Client: The target is a GatB/YqeY domain-containing protein from Erysipelotrichaceae.

Target sequence: MSFLDTLRKDKMEALKNKDTVKNGVCSLLISAIALKEKEGHAELSDDEAMSYVQKELKQTKEALSLTPADRMDLIEETKRKIEILEAYLPKQMSADELRAAILEILEEKQLERSNKSKGILIKETLARYPGKTDGKAVNQALAQLLK

Starting nanobody, numbered sequentially: QVQLVESGGGLVQAGDSLRLSCAASGRTDDIMAIAWFRQAPGKEREFVAAIEWYLDTTYYADSVRGRFTISKDNAKNTVNLRMNSLKSEDTAIYYCAADTNDDFDFSRNAKEYDYWGQGTQVTVSS

Co-folded model of the target and the binder:
């Protein structure tokens, strides 16, 4: 069962359970993935589709930070969206796991252990571990390694 | 320690296209994202578009989606905003901004950006 199939199943279950927030999140993700497949004339892999979960999670966290503090209804709904989106992501890598992964990439690619390699390391780490980390975590691990 | 210089603004007619550039210098290795904001007279500064510096992922405000394209020229450390089908409501001072935080997540909030250019005027006449 593909990730997109899982989203479609979860959308129908949410509808049956009258979980309008989860139904909406699933609908949004399905639409975003379907639009990208139409534009590229090709099915996305599960890893590529997972990147849309990460993008939506980033945008939803931003919406939370901009929500007025006296709008508790919107704050609670947005927090629920974040929980739903995070449940679709795999277990997150620890700082130690990230540092080990970055060191492996440095060795494999014969890269200088300096800020000159930062862009390549960020790109490669995120490409190898889709959904398991994000740019903030990778950058924090890099800051410790490149001191 | 990051300097940003905008260029490419001007006076154009509705329906025209215009290309803004944001040249980054200084500690550009520290940049995590570049965003364009705009401010019309009497209004608050609003988000227009952003690009993640290393990942090239792009983001757009709904009001410009489909008309504006943000891109990065790695060789020149320059971020470009190509603005097509310009409308009078696009009239504003356009600012580029850089986020250098080590805890960066993409943000539409101007307060999350550490460095700002001085702005370039875009005026769209009907």
């Amino acid at each position: 069962m593909s990730f997109l199939d899982t989203l479609r199943k979860d959308k129908m279950e949410a509808l049956k359970n009258k979980d309008t927030v989860k139904n909406g999140v699933c609908s949004l993700l399905i639409s975003a993935i379907a639009l990208k497949e139409k534009e590229g004339h090709a099915e996305l892999s599960d890893d590529e589709a997972m990147s849309y979960v990460q993008k939506e999670l980033k945008q939803t966290k931003e919406a939370l930070s901009l929500t007025p503090a006296d709008r508790m209804d919107l704050i609670e709904e947005t927090k629920r969206k974040i929980e739903i989106l995070e449940a679709y992501l795999p277990k997150q890598m620890s700082a130690d796991e990230l540092r080990a992964a970055i060191l492996e990439i440095l060795e494999e690619k014969q890269l200088e252990r300096s800020n000159k390699s930062k862009g390549i390391l960020i790109k490669e780490t995120l490409a190898r571990y889709p959904g398991k980390t994000d740019g903030k975590a990778v950058n924090q691990a890099l800051a410790q390694l490149l001191k | 320690q990051v300097q940003l210089v905008e260029s490419g603004g001007g006076l154009v007619q509705a329906g025209d296209s215009l290309r803004l550039s944001c040249a980054a210098s200084g500690r550009t290795d520290d940049i995590m994202a570049i965003a364009w904001f705009r401010q019309a007279p009497g209004k608050e500064r609003e988000f227009v578009a952003a690009i993640e510096w290393y990942l090239d992922t792009t983001y757009y405000a709904d009001s410009v989606r489909g008309r504006f394209t943000i891109s990065k020229d790695n060789a020149k450390n320059t971020v470009n905003l190509r603005m097509n089908s310009l409308k009078s409501e696009d009239t504003a001072i356009y600012y580029c901004a850089a986020d250098t935080n080590d805890d960066f997540d993409f943000s539409r909030n101007a307060k999350e950006y550490d460095y700002w250019g001085q702005g370039t005027q875009v005026t769209v006449s009907s």

Consultant: All structures and outcomes here are computed predictions, not laboratory measurements.

Client: What does D105Y do in the nanobody's CDR3?

Consultant: It is predicted to bind more tightly and becomes the current lead. The starting design has no reliable placement, whereas this candidate settles with Tyr105 grazing the target's Lys58. So light a contact hardly explains the gain.

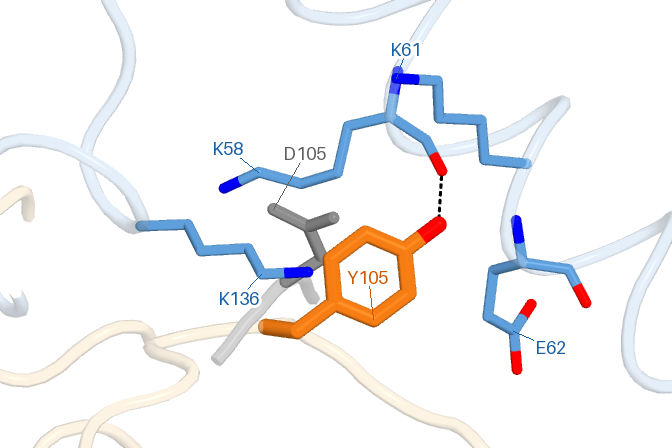
D105Y near target Lys58, Lys61, Glu62 and Lys136, with the old side chain gray, the new one orange and target residues blue. Each close-up shows one of several predicted models, with close polar atoms joined by dashes; the text follows the consensus of the predictions, so the two can differ.

Client: And Y54F, in CDR2?

Consultant: Predicted binding is about the same, so the lead stays. Both rings rest on target Lys118, Gly119 and Ile122, suggesting the hydroxyl is dispensable. Phe54 adds a backbone hydrogen bond to target Lys123, without evident benefit.

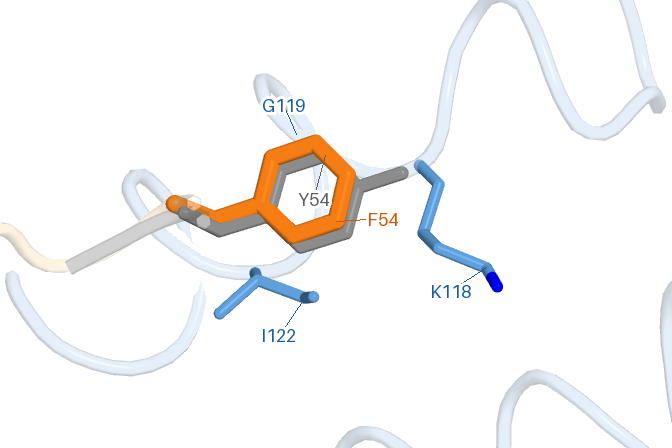
Y54F beside target Lys118, Gly119 and Ile122.

Client: What about Y105M?

Consultant: No real change is expected, and Tyr105 remains. Methionine lies against target Gly135 instead of brushing Lys58, so an aromatic ring seems unnecessary here.

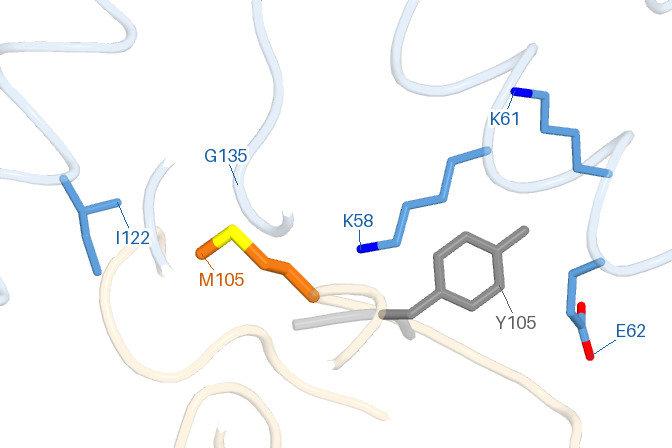
Y105M with target Lys58, Lys61, Glu62, Ile122 and Gly135.

Client: How does D30G/Y54H fare?

Consultant: The pair is expected to hurt and is dropped. In the lead, CDR1's Asp30 skims target Asn115 and Tyr54 covers the Ile122 patch; this candidate cannot be placed reliably. Polar histidine may suit that patch less, or glycine may loosen CDR1.

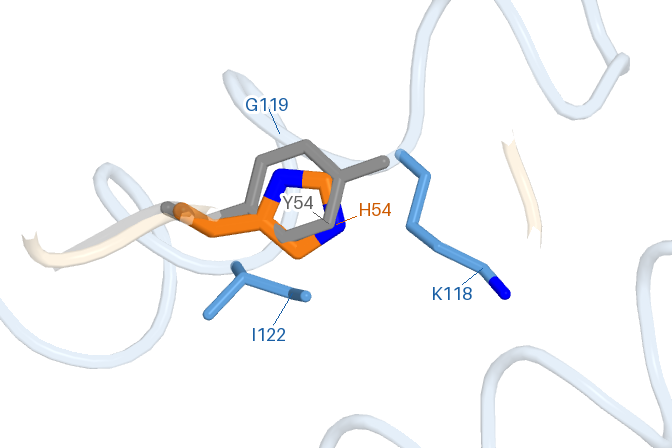
Y54H beside target Lys118, Gly119 and Ile122.

Client: Suppose CDR2 takes Y59G?

Consultant: It is predicted to bind about as well, leaving the lead unchanged. Tyr59 leans on target Gln59, while glycine makes no lasting contact. The nanobody shifts, losing Glu52's salt bridge to target Lys58 but bringing its Asp102 against Lys136 and Asp103 against Lys58. These changes may offset each other.

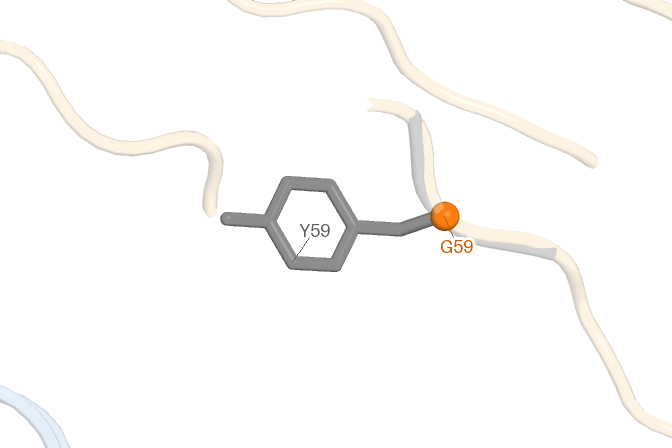
Y59G, with the old binder overlaid on the new pose and no target residue close enough to draw.

Client: What happens with D30L/F104Y?

Consultant: This candidate is predicted to bind more weakly and is set aside. Asp30 and CDR3's Phe104 only graze target Asn115 and Lys136, respectively, yet replacing both leaves the placement uncertain. The contacts don't reveal why.

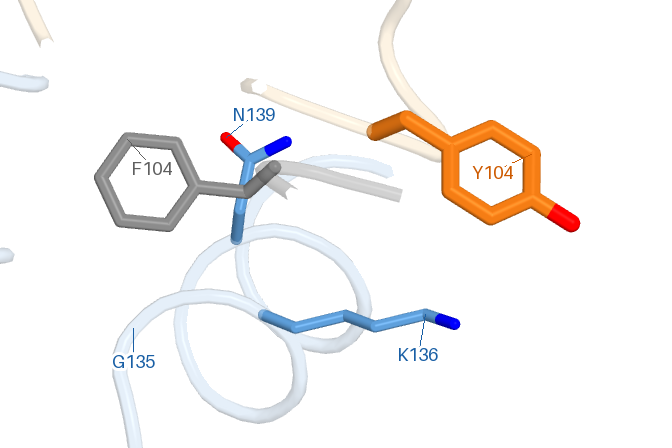
F104Y near target Gly135, Lys136 and Asn139.

Client: And F104I?

Consultant: It is predicted to bind much more tightly and becomes the current lead. Where phenylalanine skims Lys136, isoleucine nestles among target Ile122, Gly135, Val138 and Asn139. A compact, branched hydrocarbon probably fits this largely nonpolar hollow better than a broad ring. The nanobody also shifts: its Glu52 trades a salt bridge with target Lys58 for one with Lys55, to which its Tyr59 now hydrogen-bonds.

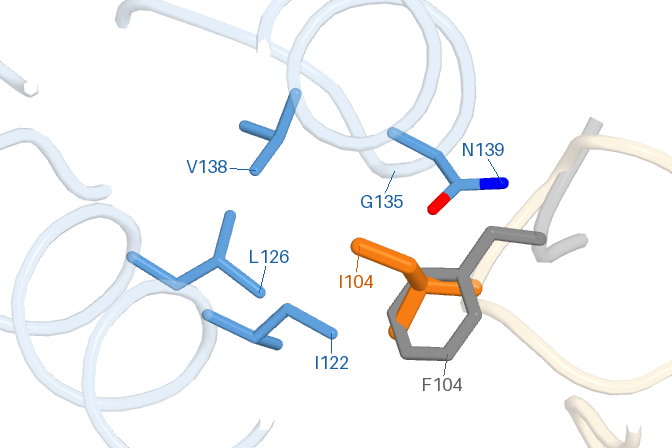
F104I among target Ile122, Leu126, Gly135, Val138 and Asn139, with the old binder overlaid on the new pose.

Client: What does D103M do next door?

Consultant: It is expected to hurt badly, so Asp103 stays. The aspartate forms a salt bridge with target Lys58 and a hydrogen bond to the backbone of Lys136. Neutral methionine cannot replace those, which may be why no dependable pose emerges.

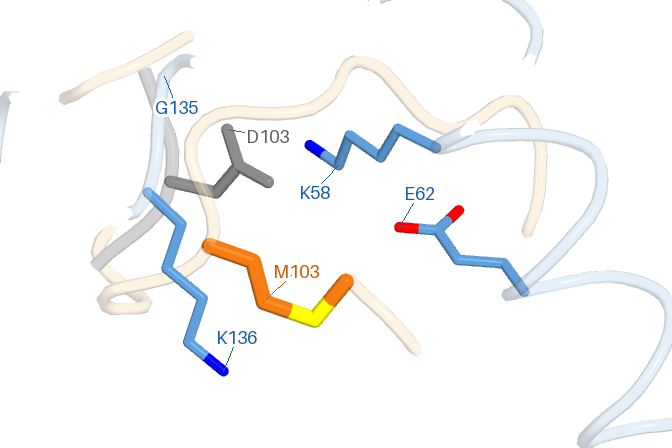
D103M overlaid on the earlier pose, near target Lys58, Glu62, Gly135 and Lys136.

Client: How about I104R?

Consultant: The prediction is far weaker binding, with no settled placement, so the lead holds. Arginine would put a long, charged side chain where isoleucine meets target Ile122 and Val138, and burying charge there is probably costly.

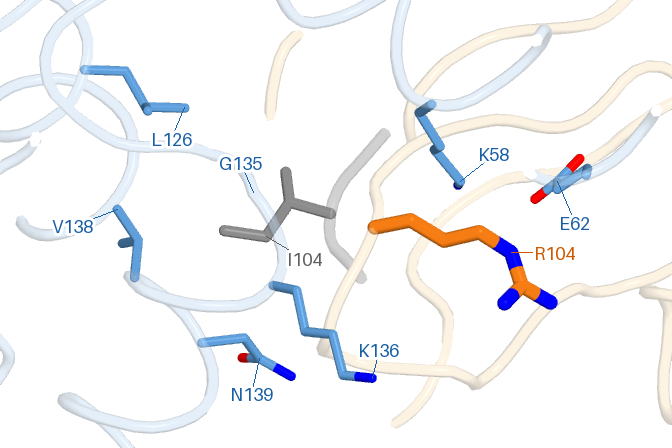
I104R overlaid on the earlier pose, near target Lys58, Leu126, Gly135, Val138 and Asn139.

Client: What comes of L55I/Y59R in CDR2?

Consultant: Together they are expected to hurt greatly and are discarded. Leu55 sits against target Ile122 and Leu126, and Tyr59 hydrogen-bonds to Lys55; the candidate has no trustworthy pose. Altered branching could spoil the packing, or arginine could repel the lysine.

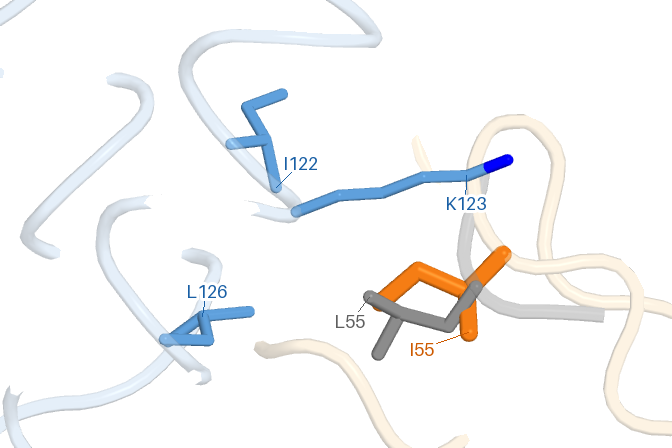
L55I beside target Ile122, Lys123 and Leu126.

Client: And L55N/I104T?

Consultant: It is predicted to bind much more weakly and is not kept. Both nonpolar side chains flanking target Ile122 become polar, and the placement turns uncertain. Lost hydrophobic packing is a plausible cause, though neither substitution is isolated.

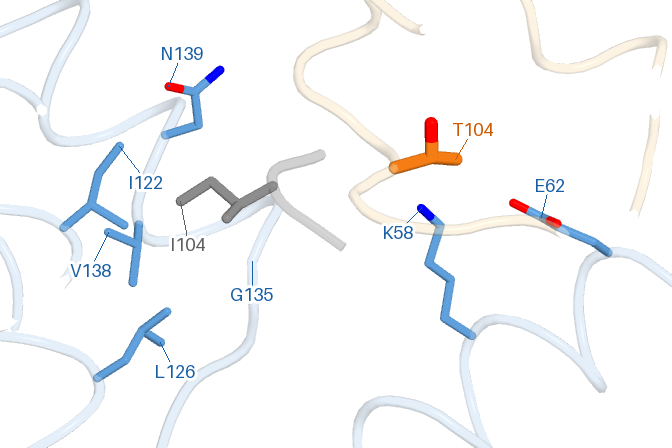
I104T overlaid on the earlier pose, near target Ile122, Leu126, Gly135, Val138 and Asn139.

Client: What about D103M/F106P in CDR3?

Consultant: This pair is predicted to bind far more tightly and becomes the current lead. The loop rearranges. Met103 fills the hollow formed by target Ile122, Leu126, Gly135, Val138 and Asn139, displacing Ile104, while Asp102 takes over the bonds to Lys58 and Lys136. The nanobody's Thr100 and Asn101 gain backbone hydrogen bonds to Asn139, although CDR2 loses its polar links to Lys55 and Lys123.

Phe106's backbone bonds to target Lys58 and Gln59, whereas Pro106 merely brushes Lys58. Since D103M alone is expected to hurt, proline may favor a loop shape that lets methionine reach the hollow.

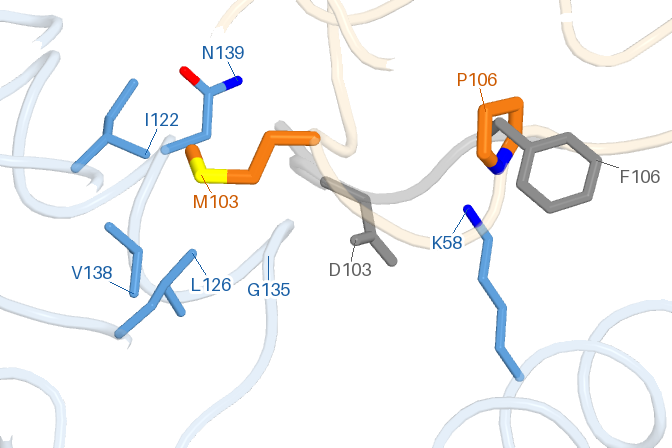
D103M/F106P near target Lys58, Ile122, Leu126, Gly135, Val138 and Asn139, with the old binder overlaid on the new pose.

Client: How does D29W/D102E compare?

Consultant: Weaker binding is predicted, so the lead stands. In CDR1, Trp29 keeps aspartate's contacts with target Asn115 and Lys118. Glu102 retains the bond to Lys136's backbone but loses the Lys58 salt bridge, and Ile104's backbone bond to Lys58 disappears too. Glutamate may be too long, though tryptophan could contribute.

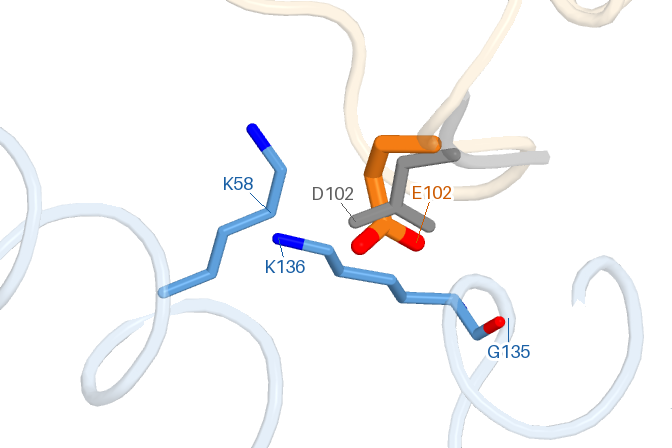
D102E with target Lys58, Gly135 and Lys136.

Client: What does I104T do by itself?

Consultant: Predicted binding barely changes, and Ile104 stays. Either residue hydrogen-bonds to target Lys58 through its backbone. With Met103 occupying the hollow, this side chain apparently matters less.

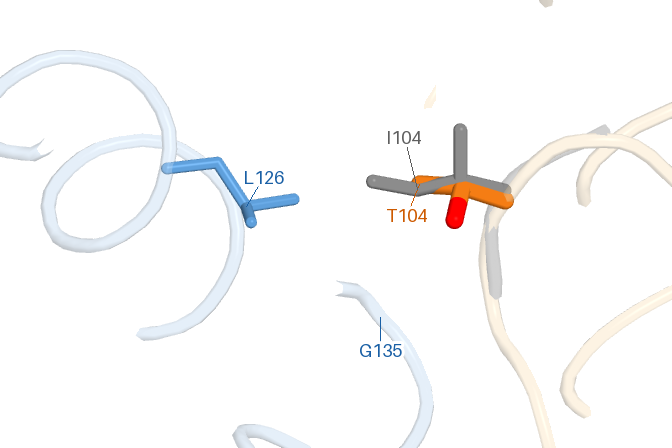
I104T near target Leu126 and Gly135.

Client: And P106A?

Consultant: It is expected to hurt severely and is dropped. Proline hardly contacts target Lys58, yet alanine leaves no reliable pose. That fits a role in shaping CDR3, since proline's ring restricts the backbone.

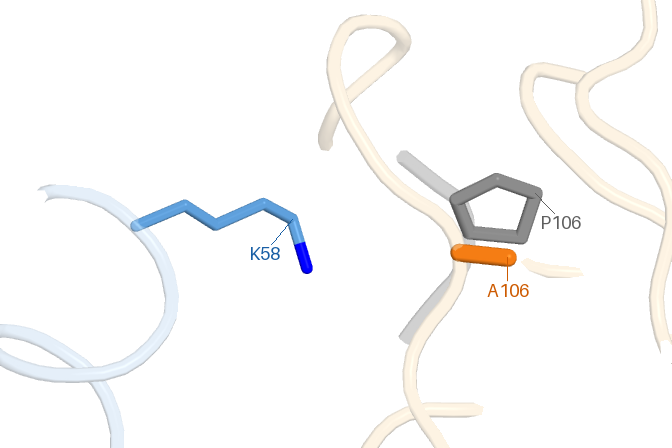
P106A near target Lys58.

Client: What about N101S/D102E?

Consultant: The candidate is predicted to bind much more weakly, so it is not adopted. Ser101 preserves the backbone bond to target Asn139. Glu102 still touches Lys58 and Lys136 but loses the salt bridge and hydrogen bond, and the nanobody's Tyr105 leaves target Gln54. Glutamate is again suspect, though never tried alone.

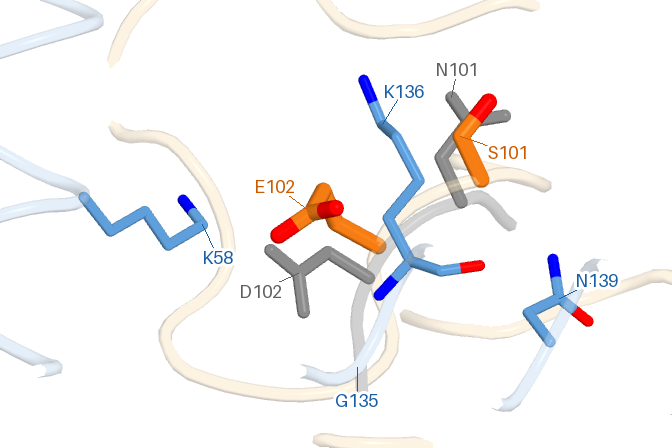
N101S/D102E with target Lys58, Gly135, Lys136 and Asn139.

Client: Which design is best overall?

Consultant: The one carrying D103M/F104I/D105Y/F106P, which has a confidently modelled interface and is predicted to bind far more tightly than the start.

Final sequence: QVQLVESGGGLVQAGDSLRLSCAASGRTDDIMAIAWFRQAPGKEREFVAAIEWYLDTTYYADSVRGRFTISKDNAKNTVNLRMNSLKSEDTAIYYCAADTNDMIYPSRNAKEYDYWGQGTQVTVSS

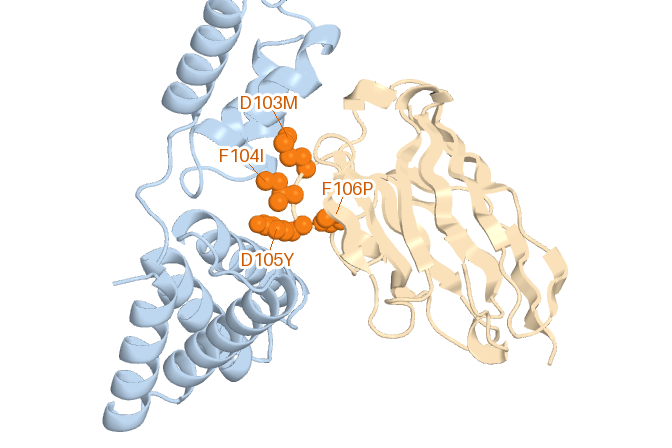
The final complex, with the target pale blue, the binder pale orange and side chains differing from the start as orange spheres.

Client: So what does this target want from a binder?

Consultant: The predictions favor covering the nonpolar surface around its Ile122, Leu126 and Val138. The nanobody does this with Met103 in the hollow, Leu55 alongside and an aromatic ring at 54. They also favor a short acid at 102, bridging target Lys58 and the backbone of Lys136, and proline at 106, probably to shape the loop.

Nanobody positions 100 and 101 bond to target Asn139 through their backbones, as 104 does to Lys58, where threonine serves about as well as isoleucine. Tyr105 rests on target Gln54 and Lys55.

The predictions argue against charged or polar side chains in the hollow, against replacing Pro106 with alanine and, less certainly, against lengthening Asp102. They also disfavor removing the acid that pairs with Lys58 unless another takes its place.